# Mutations in a nanobody against a Rhodobacterales coiled coil protein

The target was a coiled coil domain-containing protein from Rhodobacterales.

Target sequence: MDRKDAFQEKMQAQLDEWTAEIAKLRAQAEQAQADAKLKYLEEIDTLREHQLKAELKLKEIQDAQGEAWKDMKSGAEAAWDNMNDAMKTAWKRFS

Starting nanobody (VHH), numbered sequentially along the chain: EVQLVESGGGLVQAGGSLRLSCVASGIIIGRNAMAWYRQPPGNERDWVATIALGRIYYADSVKGRFTVSRDNAKNTLYLQMNSLEPEDTATYYCWDFFHDIWGQGTLVTVSS

Predicted structure:
């Protein structure tokens, strides 16, 4: 496994874990009362926007030729930090 | 293009069993969050179950009677429905959380 593959595998694993966590939050929202449910689903939409941005960054790295992916690492790491912060905020609101 | 196609619905007597299938194309179900929803006649769509990264969550109304599984080789999600009750009568949909894509639905009718 080369360094690019290792980086992609690590990032994909974290993205998969966030997908599972967001799915759990949505399952909780589906059982909420109608007025609370709408608010929780809006929060989930916000998380999904961050997730889509993170996925796009990973795809850019996957498509990069040769060593070009190394120049994309900081942008990908920033997207991961934003997603992690959004998840922390969401867990506080759902807890 | 992402497509989900449900099948396996039909008429069954109370206490019976059915297995629903959701065949996916354009995605790999093993990496996605997938869900089953159902819409009883004249009612809103209800959440049934969710699977993500090997974690499975069930609505209280179906827990212990319904089982979600997947076959990654066939890219297929299953819903095994046992001890069916008339209240389980609905059109069942599979749903891809990430792409917000629904299947066409498969009708399950449970007669008393």
């Amino acid at each position: 496994m080369d360094r690019k593959d290792a980086f992609q595998e690590k990032m994909q694993a974290q993205l998969d874990e966030w997908t599972a966590e967001i799915a759990k939050l949505r399952a909780q929202a589906e059982q909420a009362q109608a007025d609370a449910k709408l608010k929780y689903l809006e929060e989930i939409d916000t998380l999904r926007e961050h997730q889509l941005k993170a996925e796009l960054k990973l795809k850019e790295i996957q498509d990069a030729q040769g060593e070009a992916w190394k120049d994309m690492k900081s942008g990908a790491e920033a997207a991961w930090d934003n997603m992690n912060d959004a998840m922390k905020t969401a867990w506080k609101r759902f807890s | 293009e992402v497509q989900l196609v449900e099948s396996g619905g039909g008429l069954v007597q109370a206490g019976g069993s059915l297995r629903l299938s959701c065949v996916a194309s354009g995605i790999i179900i093993g990496r996605n969050a997938m869900a089953w929803y159902r819409q009883p006649p004249g009612n809103e769509r209800d959440w049934v179950a969710t699977i993500a990264l090997g974690r499975i969550y069930y609505a209280d109304s179906v827990k212990g009677r319904f089982t979600v599984s997947r076959d990654n080789a066939k890219n297929t999600l299953y819903l095994q429905m046992n001890s069916l009750e008339p209240e389980d009568t609905a059109t069942y949909y599979c749903w891809d959380f990430f792409h917000d894509i629904w299947g066409q639905g498969t009708l399950v009718t449970v007669s008393s």

All structures and binding effects described here were predicted by computation, and none was measured in the laboratory.

1. The first variant changed A to D at position 33, in the binder's CDR1. The starting design, which served as the running best, had no reliable pose on the target, so A33 had no assignable contacts. Predicted affinity fell. The variant could not be placed reliably either, leaving the loss unexplained.

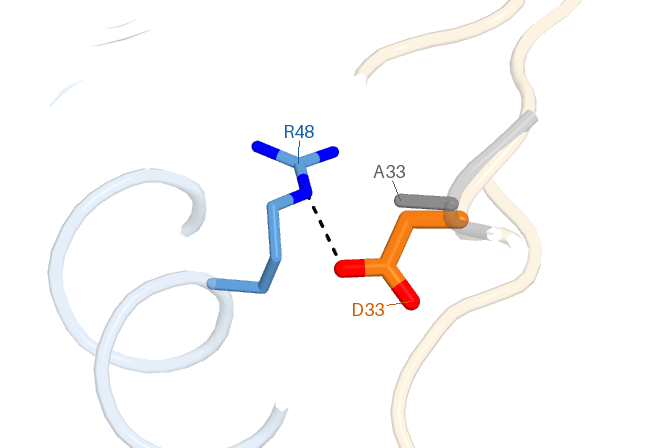
A to D at position 33 near target R48, with the old binder laid onto the new pose, the old side chain in gray, the new one in orange and target residues in blue. Here and below, any dashes link polar atoms that lie close in one sampled model; the text counts only contacts that most of the models share.

2. Two binder mutations came together: R to L at position 55 in CDR2 and F to Q at position 98 in CDR3. Neither original residue had known partners. Predicted affinity was about unchanged, and the start remained the running best. The pose was still uncertain, and the two mutations could have been neutral or could have offset each other.

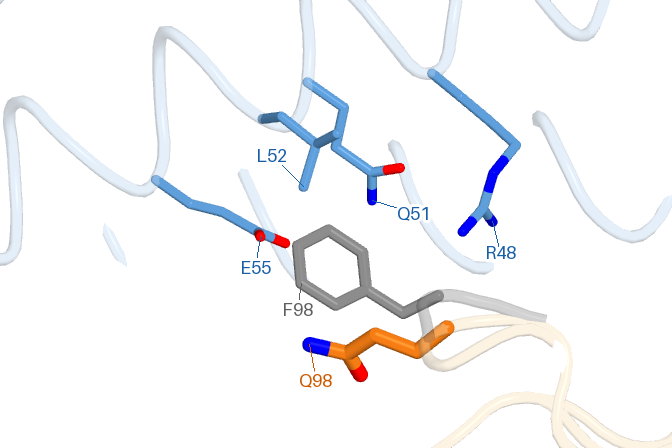
F to Q at position 98, with target R48, Q51, L52 and E55.

3. In CDR3, D went to T at position 100, replacing an acid whose contacts were undefined. This was predicted to weaken binding. No dependable pose emerged to show whether the charge or the shape of the aspartate had mattered.

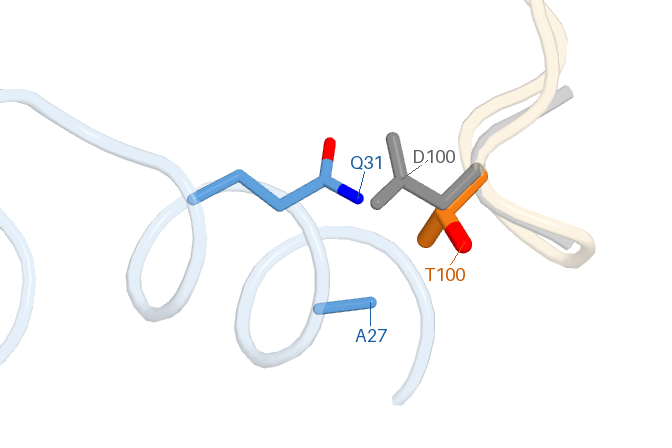
D to T at position 100, with target A27 and Q31 and the old binder laid onto the new pose.

4. This variant combined R to K at position 55 with D to P at position 100, both sites without established contacts. Predicted affinity fell, and the binder's placement stayed unresolved. Proline removed a charge and may have constrained CDR3, but its effect could not be separated from that of the lysine.

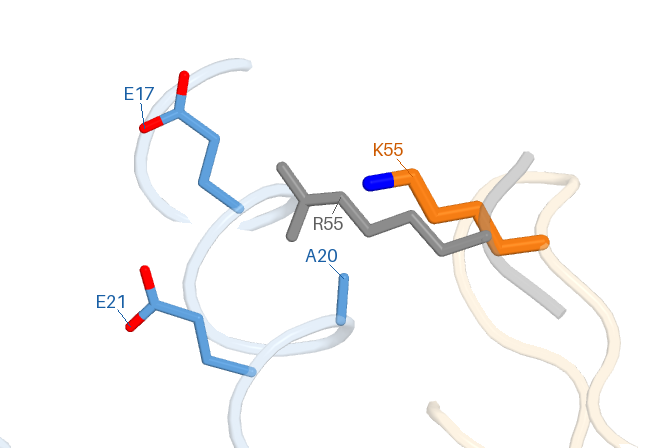
R to K at position 55, with target E17, A20 and E21.

5. CDR3 received W to Y at position 95 and D to Q at position 100. What the old side chains touched in the starting design was unknown. The pair was predicted to weaken binding. Without a trustworthy pose, either the smaller ring or the lost charge could have been responsible.

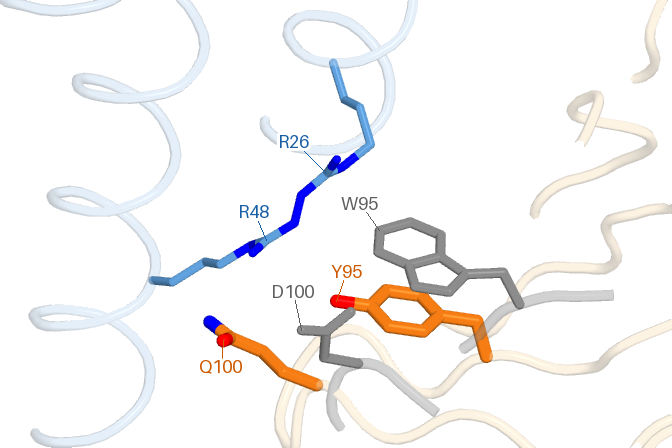
W to Y at position 95 and D to Q at position 100, with target R26 and R48.

6. The next mutation was R to P at position 55, where the arginine had no assigned partner. Predicted affinity fell. Proline lacks a backbone NH and restricts the turns a loop can make, which may have suited CDR2 poorly, although the modelled complex was too uncertain to confirm this.

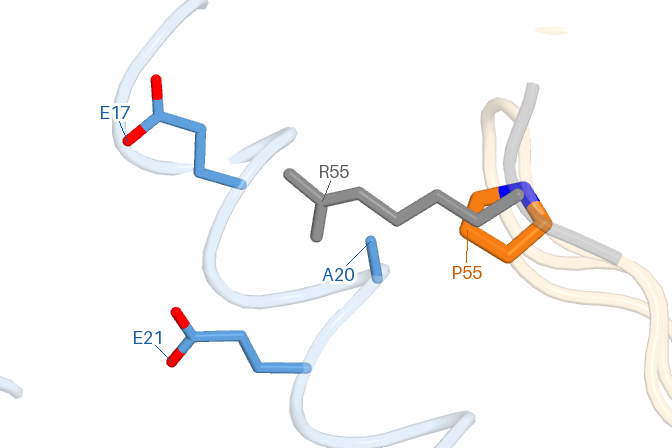
R to P at position 55, with target E17, A20 and E21.

7. T to K at position 50 in CDR2 was paired with F to L at position 98, again with no defined contacts for the old residues. Together they were predicted to weaken binding. The pose remained unsettled, and with a long, charged lysine introduced alongside it, the leucine could not be judged alone.

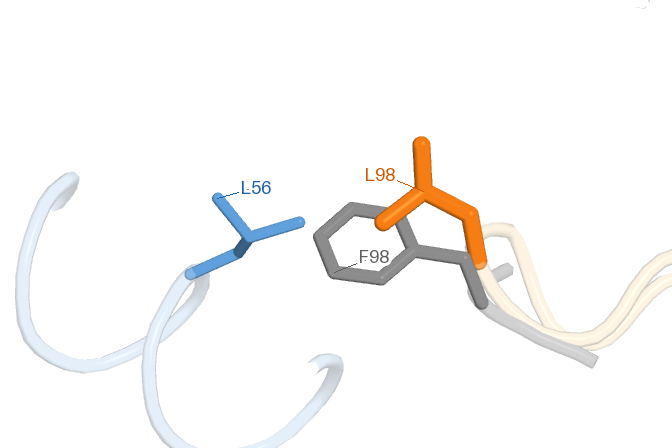
F to L at position 98, with target L56 and the old binder laid onto the new pose.

8. This variant carried R to K at position 31 in CDR1 and F to I at position 97 in CDR3. Neither old side chain could be located against the target. Predicted affinity fell, even though one mutation kept the charge and the other the hydrophobic character. There were no reliable contacts to explain why.

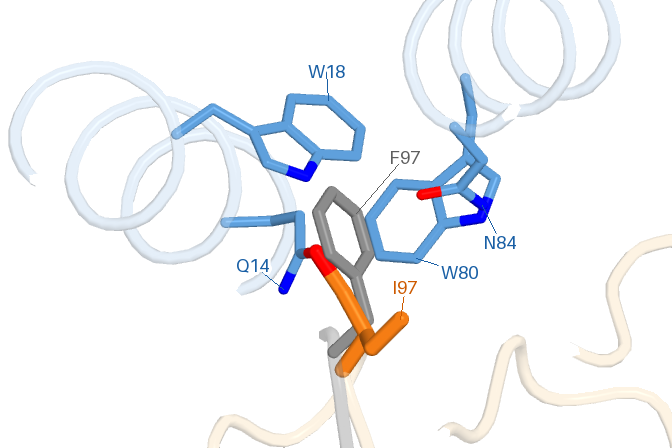
F to I at position 97, with target Q14, W18, W80 and N84 and the old binder laid onto the new pose.

9. R to L at position 31 and D to G at position 100 removed two charged binder residues with undetermined partners. The combination was predicted to weaken binding. Glycine might have loosened CDR3, or leucine might have been left exposed, but no credible pose was available to distinguish these possibilities.

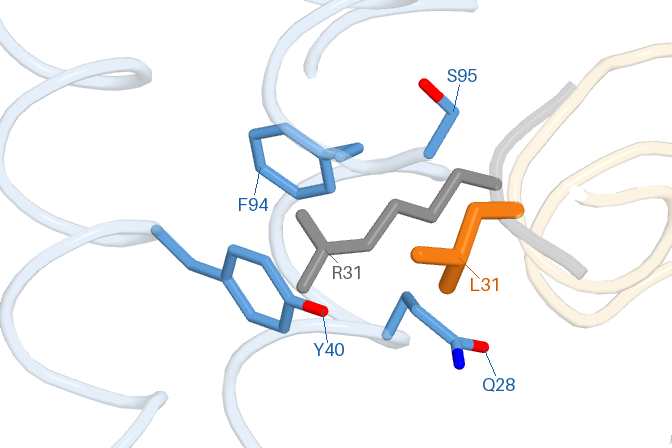
R to L at position 31, with target Q28, Y40, F94 and S95 and the old binder laid onto the new pose.

10. R to K at position 55 was then made alone, with the arginine's contacts still unknown. Predicted affinity fell, and the variant had no convincing placement. A positive charge was apparently not enough to stand in for arginine.

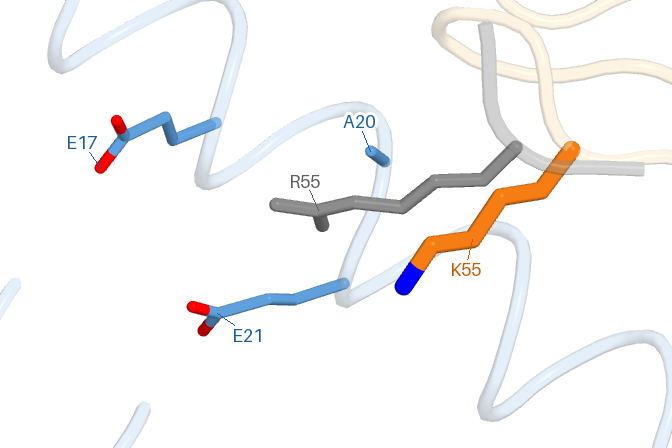
R to K at position 55, with target E17, A20 and E21.

11. Two aromatic residues without assigned contacts were replaced: Y to H at position 57 in CDR2 and F to W at position 97. This was predicted to weaken binding. The complex stayed poorly defined, so the loss could not be traced to either ring.

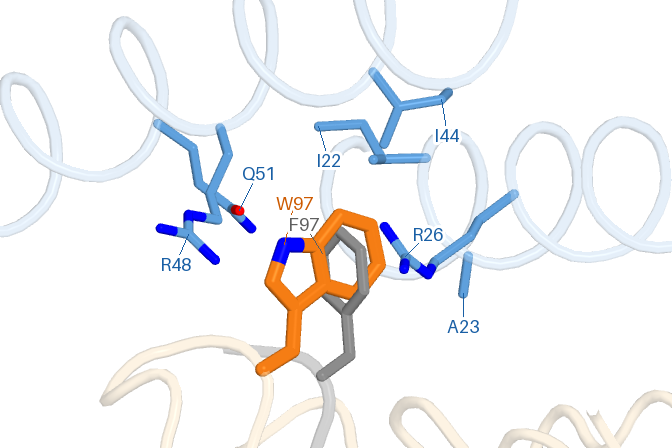
F to W at position 97, with target I22, A23, R26, I44, R48 and Q51.

12. In CDR3, H went to Y at position 99, where the histidine had no known partner. Predicted affinity fell, so the starting design was still the running best. No reliable pose showed what the larger ring had done.

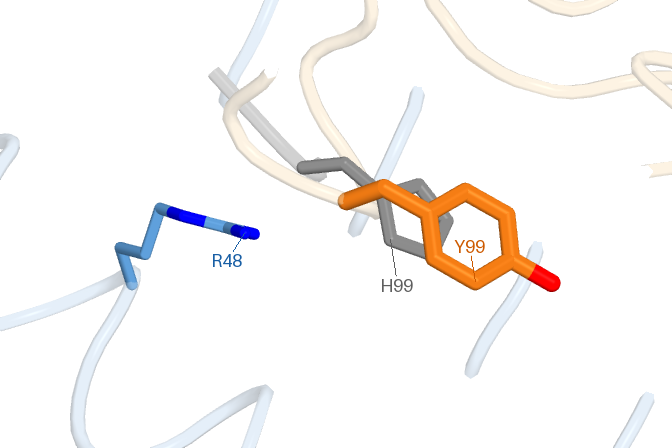
H to Y at position 99, with target R48.

13. The neighbouring residue was mutated, F to I at position 98, where the phenylalanine likewise had no known partner. Predicted affinity rose sharply, and this variant became the running best. The binder now had a credible pose, in which I98 made a backbone hydrogen bond to target R48 and rested against target Q51. Since phenylalanine has the same backbone groups, the gain probably came from shape: the compact, beta-branched isoleucine may have helped CDR3 settle against the helix.

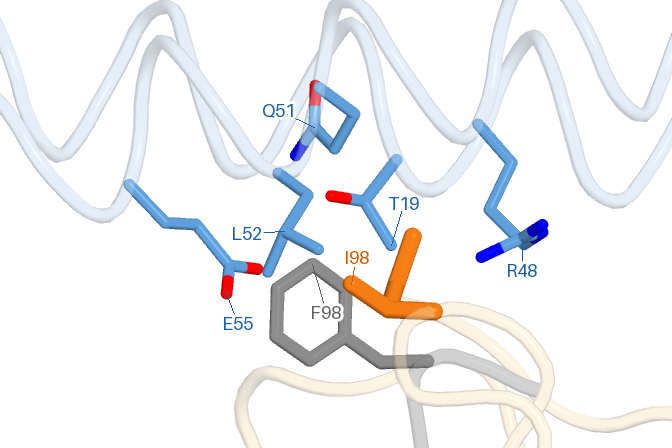
F to I at position 98, with target T19, R48, Q51, L52 and E55.

14. With I98 carried forward, H went to V at position 99. The histidine had only grazed target L52 and E55. Predicted affinity fell steeply, and the binder could no longer be placed with confidence. Such light contacts hardly explained so large a loss, which suggested that the histidine helped to maintain the conformation of the loop.

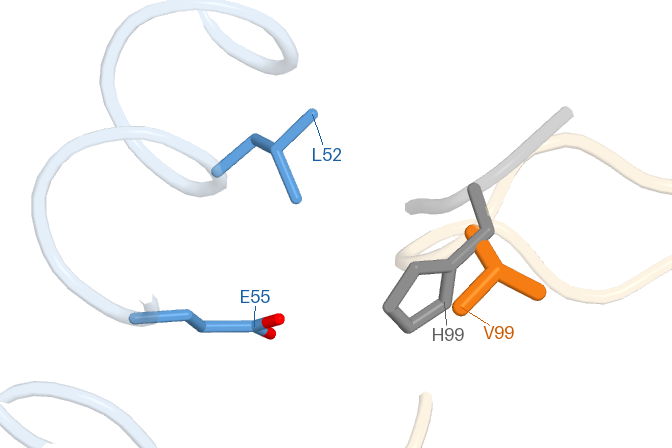
H to V at position 99, with target L52 and E55 and the variant laid onto the earlier design's pose.

15. H to Y at position 99 was made again, now alongside I98, replacing the histidine that brushed target L52 and E55. It was predicted to weaken binding and was not kept. Y99 had no persistent contact with the target, although binder F97 gained a backbone hydrogen bond to target R48. Because both a larger aromatic and a small hydrophobic residue did worse, the size and polarity of histidine may have suited this site together.

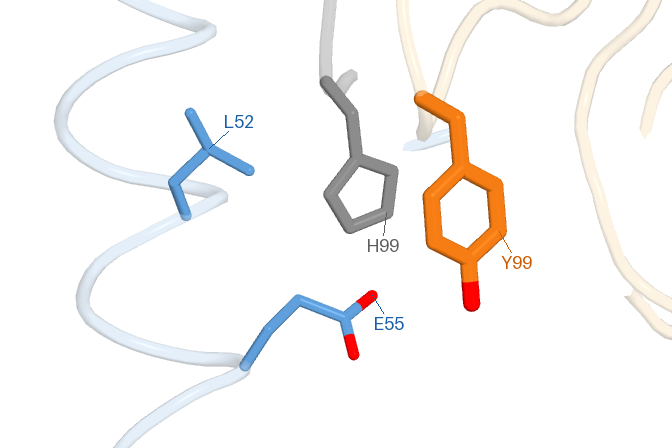
H to Y at position 99, with target L52 and E55.

16. The running best received G to S at position 30 in CDR1 and F to L at position 97. G30 had made no stable contact, while F97 had lain against target I22, R26 and I44. The pair was predicted to strengthen binding greatly, and this variant became the running best. S30 also made no stable contact. L97 packed against target R48 and Q51 and formed a backbone hydrogen bond to R48, while binder T50 gained contact with target A23. The smaller leucine may have let the binder seat more closely. The hydrogen bond alone seemed insufficient, since it had also appeared with Y99, and an indirect contribution from S30 could not be excluded.

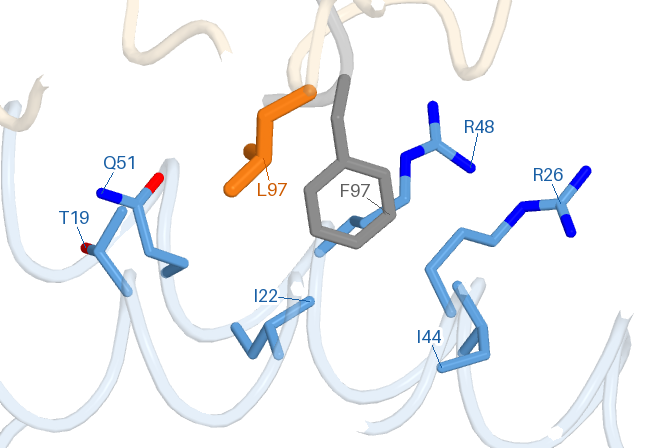
F to L at position 97, with target T19, I22, R26, I44, R48 and Q51.

17. With S30, L97 and I98 in place, Y went to K at position 57. The tyrosine had covered target D16, E17 and A20 and hydrogen-bonded to the backbone of E17. Predicted affinity fell by a wide margin, so Y57 stayed. K57 formed a salt bridge with E17 and still touched E17 and A20, but lost the D16 contact and the bond to the backbone. A flexible, probably exposed ion pair seemed a poor substitute for a broad ring held by its hydroxyl.

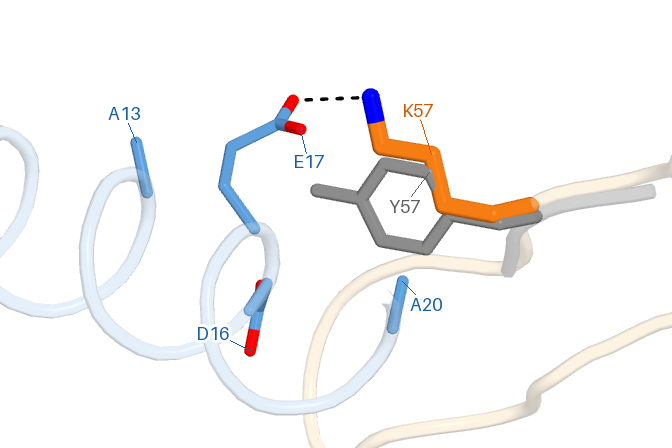
Y to K at position 57, with target A13, D16, E17 and A20.

18. In CDR3, I went to M at position 98. In the running best, the isoleucine made a backbone hydrogen bond to target R48 and leaned on target L52. The mutation was predicted to weaken binding severely. M98 retained both interactions, but binder T50 lost its contact with target A23. The local contacts therefore did not explain the loss; the flexible, unbranched methionine may have supported the loop less well and let the binder shift.

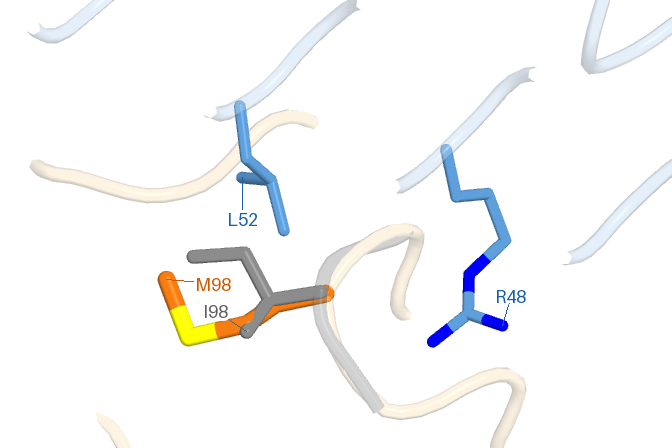
I to M at position 98, with target R48 and L52.

The best design overall was variant 16, carrying G to S at position 30, F to L at position 97 and F to I at position 98. Its predicted affinity was far above that of the start, and its interface was modelled with confidence.

Final sequence: EVQLVESGGGLVQAGGSLRLSCVASGIIISRNAMAWYRQPPGNERDWVATIALGRIYYADSVKGRFTVSRDNAKNTLYLQMNSLEPEDTATYYCWDLIHDIWGQGTLVTVSS

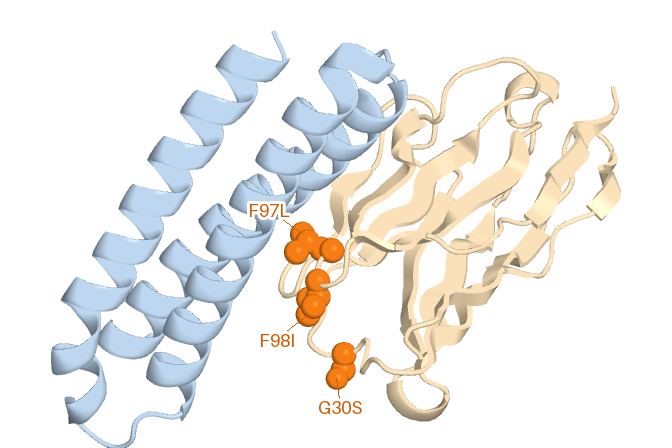
The whole final complex, with the target in pale blue, the binder in pale orange and the side chains that differ from the start as orange spheres.

On this helical target, the predictions favored a CDR3 with aliphatic side chains at positions 97 and 98, packed against target R48, Q51 and L52, with both backbones hydrogen-bonded to R48. Isoleucine at 98 had the clearest support, doing far better than phenylalanine or methionine in single mutations. Leucine at 97 was tested only together with serine at 30. Histidine was preferred at 99 despite its slight contact. Binder D100 formed a salt bridge with target R26, and although it lay near the like charge of target D45, every variant that replaced it in the starting design had lower predicted affinity. Only threonine was tested there alone.

Along target residues 16 to 27, the favored design set aromatic rings against small side chains. Binder Y57 covered target A20 and bonded to the backbone of target E17, while binder Y37, W47, W95 and the smaller T50 gathered around target A23. Binder G54 and R55 made backbone hydrogen bonds to target D16, and binder W102 lay against target R26. The framework contacts from Y37, W47 and W102 were seen in the model but never tested by mutation.

The predictions thus favored keeping these aromatics, with arginine at 55, leucine at 97, isoleucine at 98, histidine at 99 and aspartate at 100. They argued against aspartate at 33, proline or lysine at 55, phenylalanine or methionine at 98, valine or tyrosine at 99, and trading the tyrosine at 57 for a lysine salt bridge.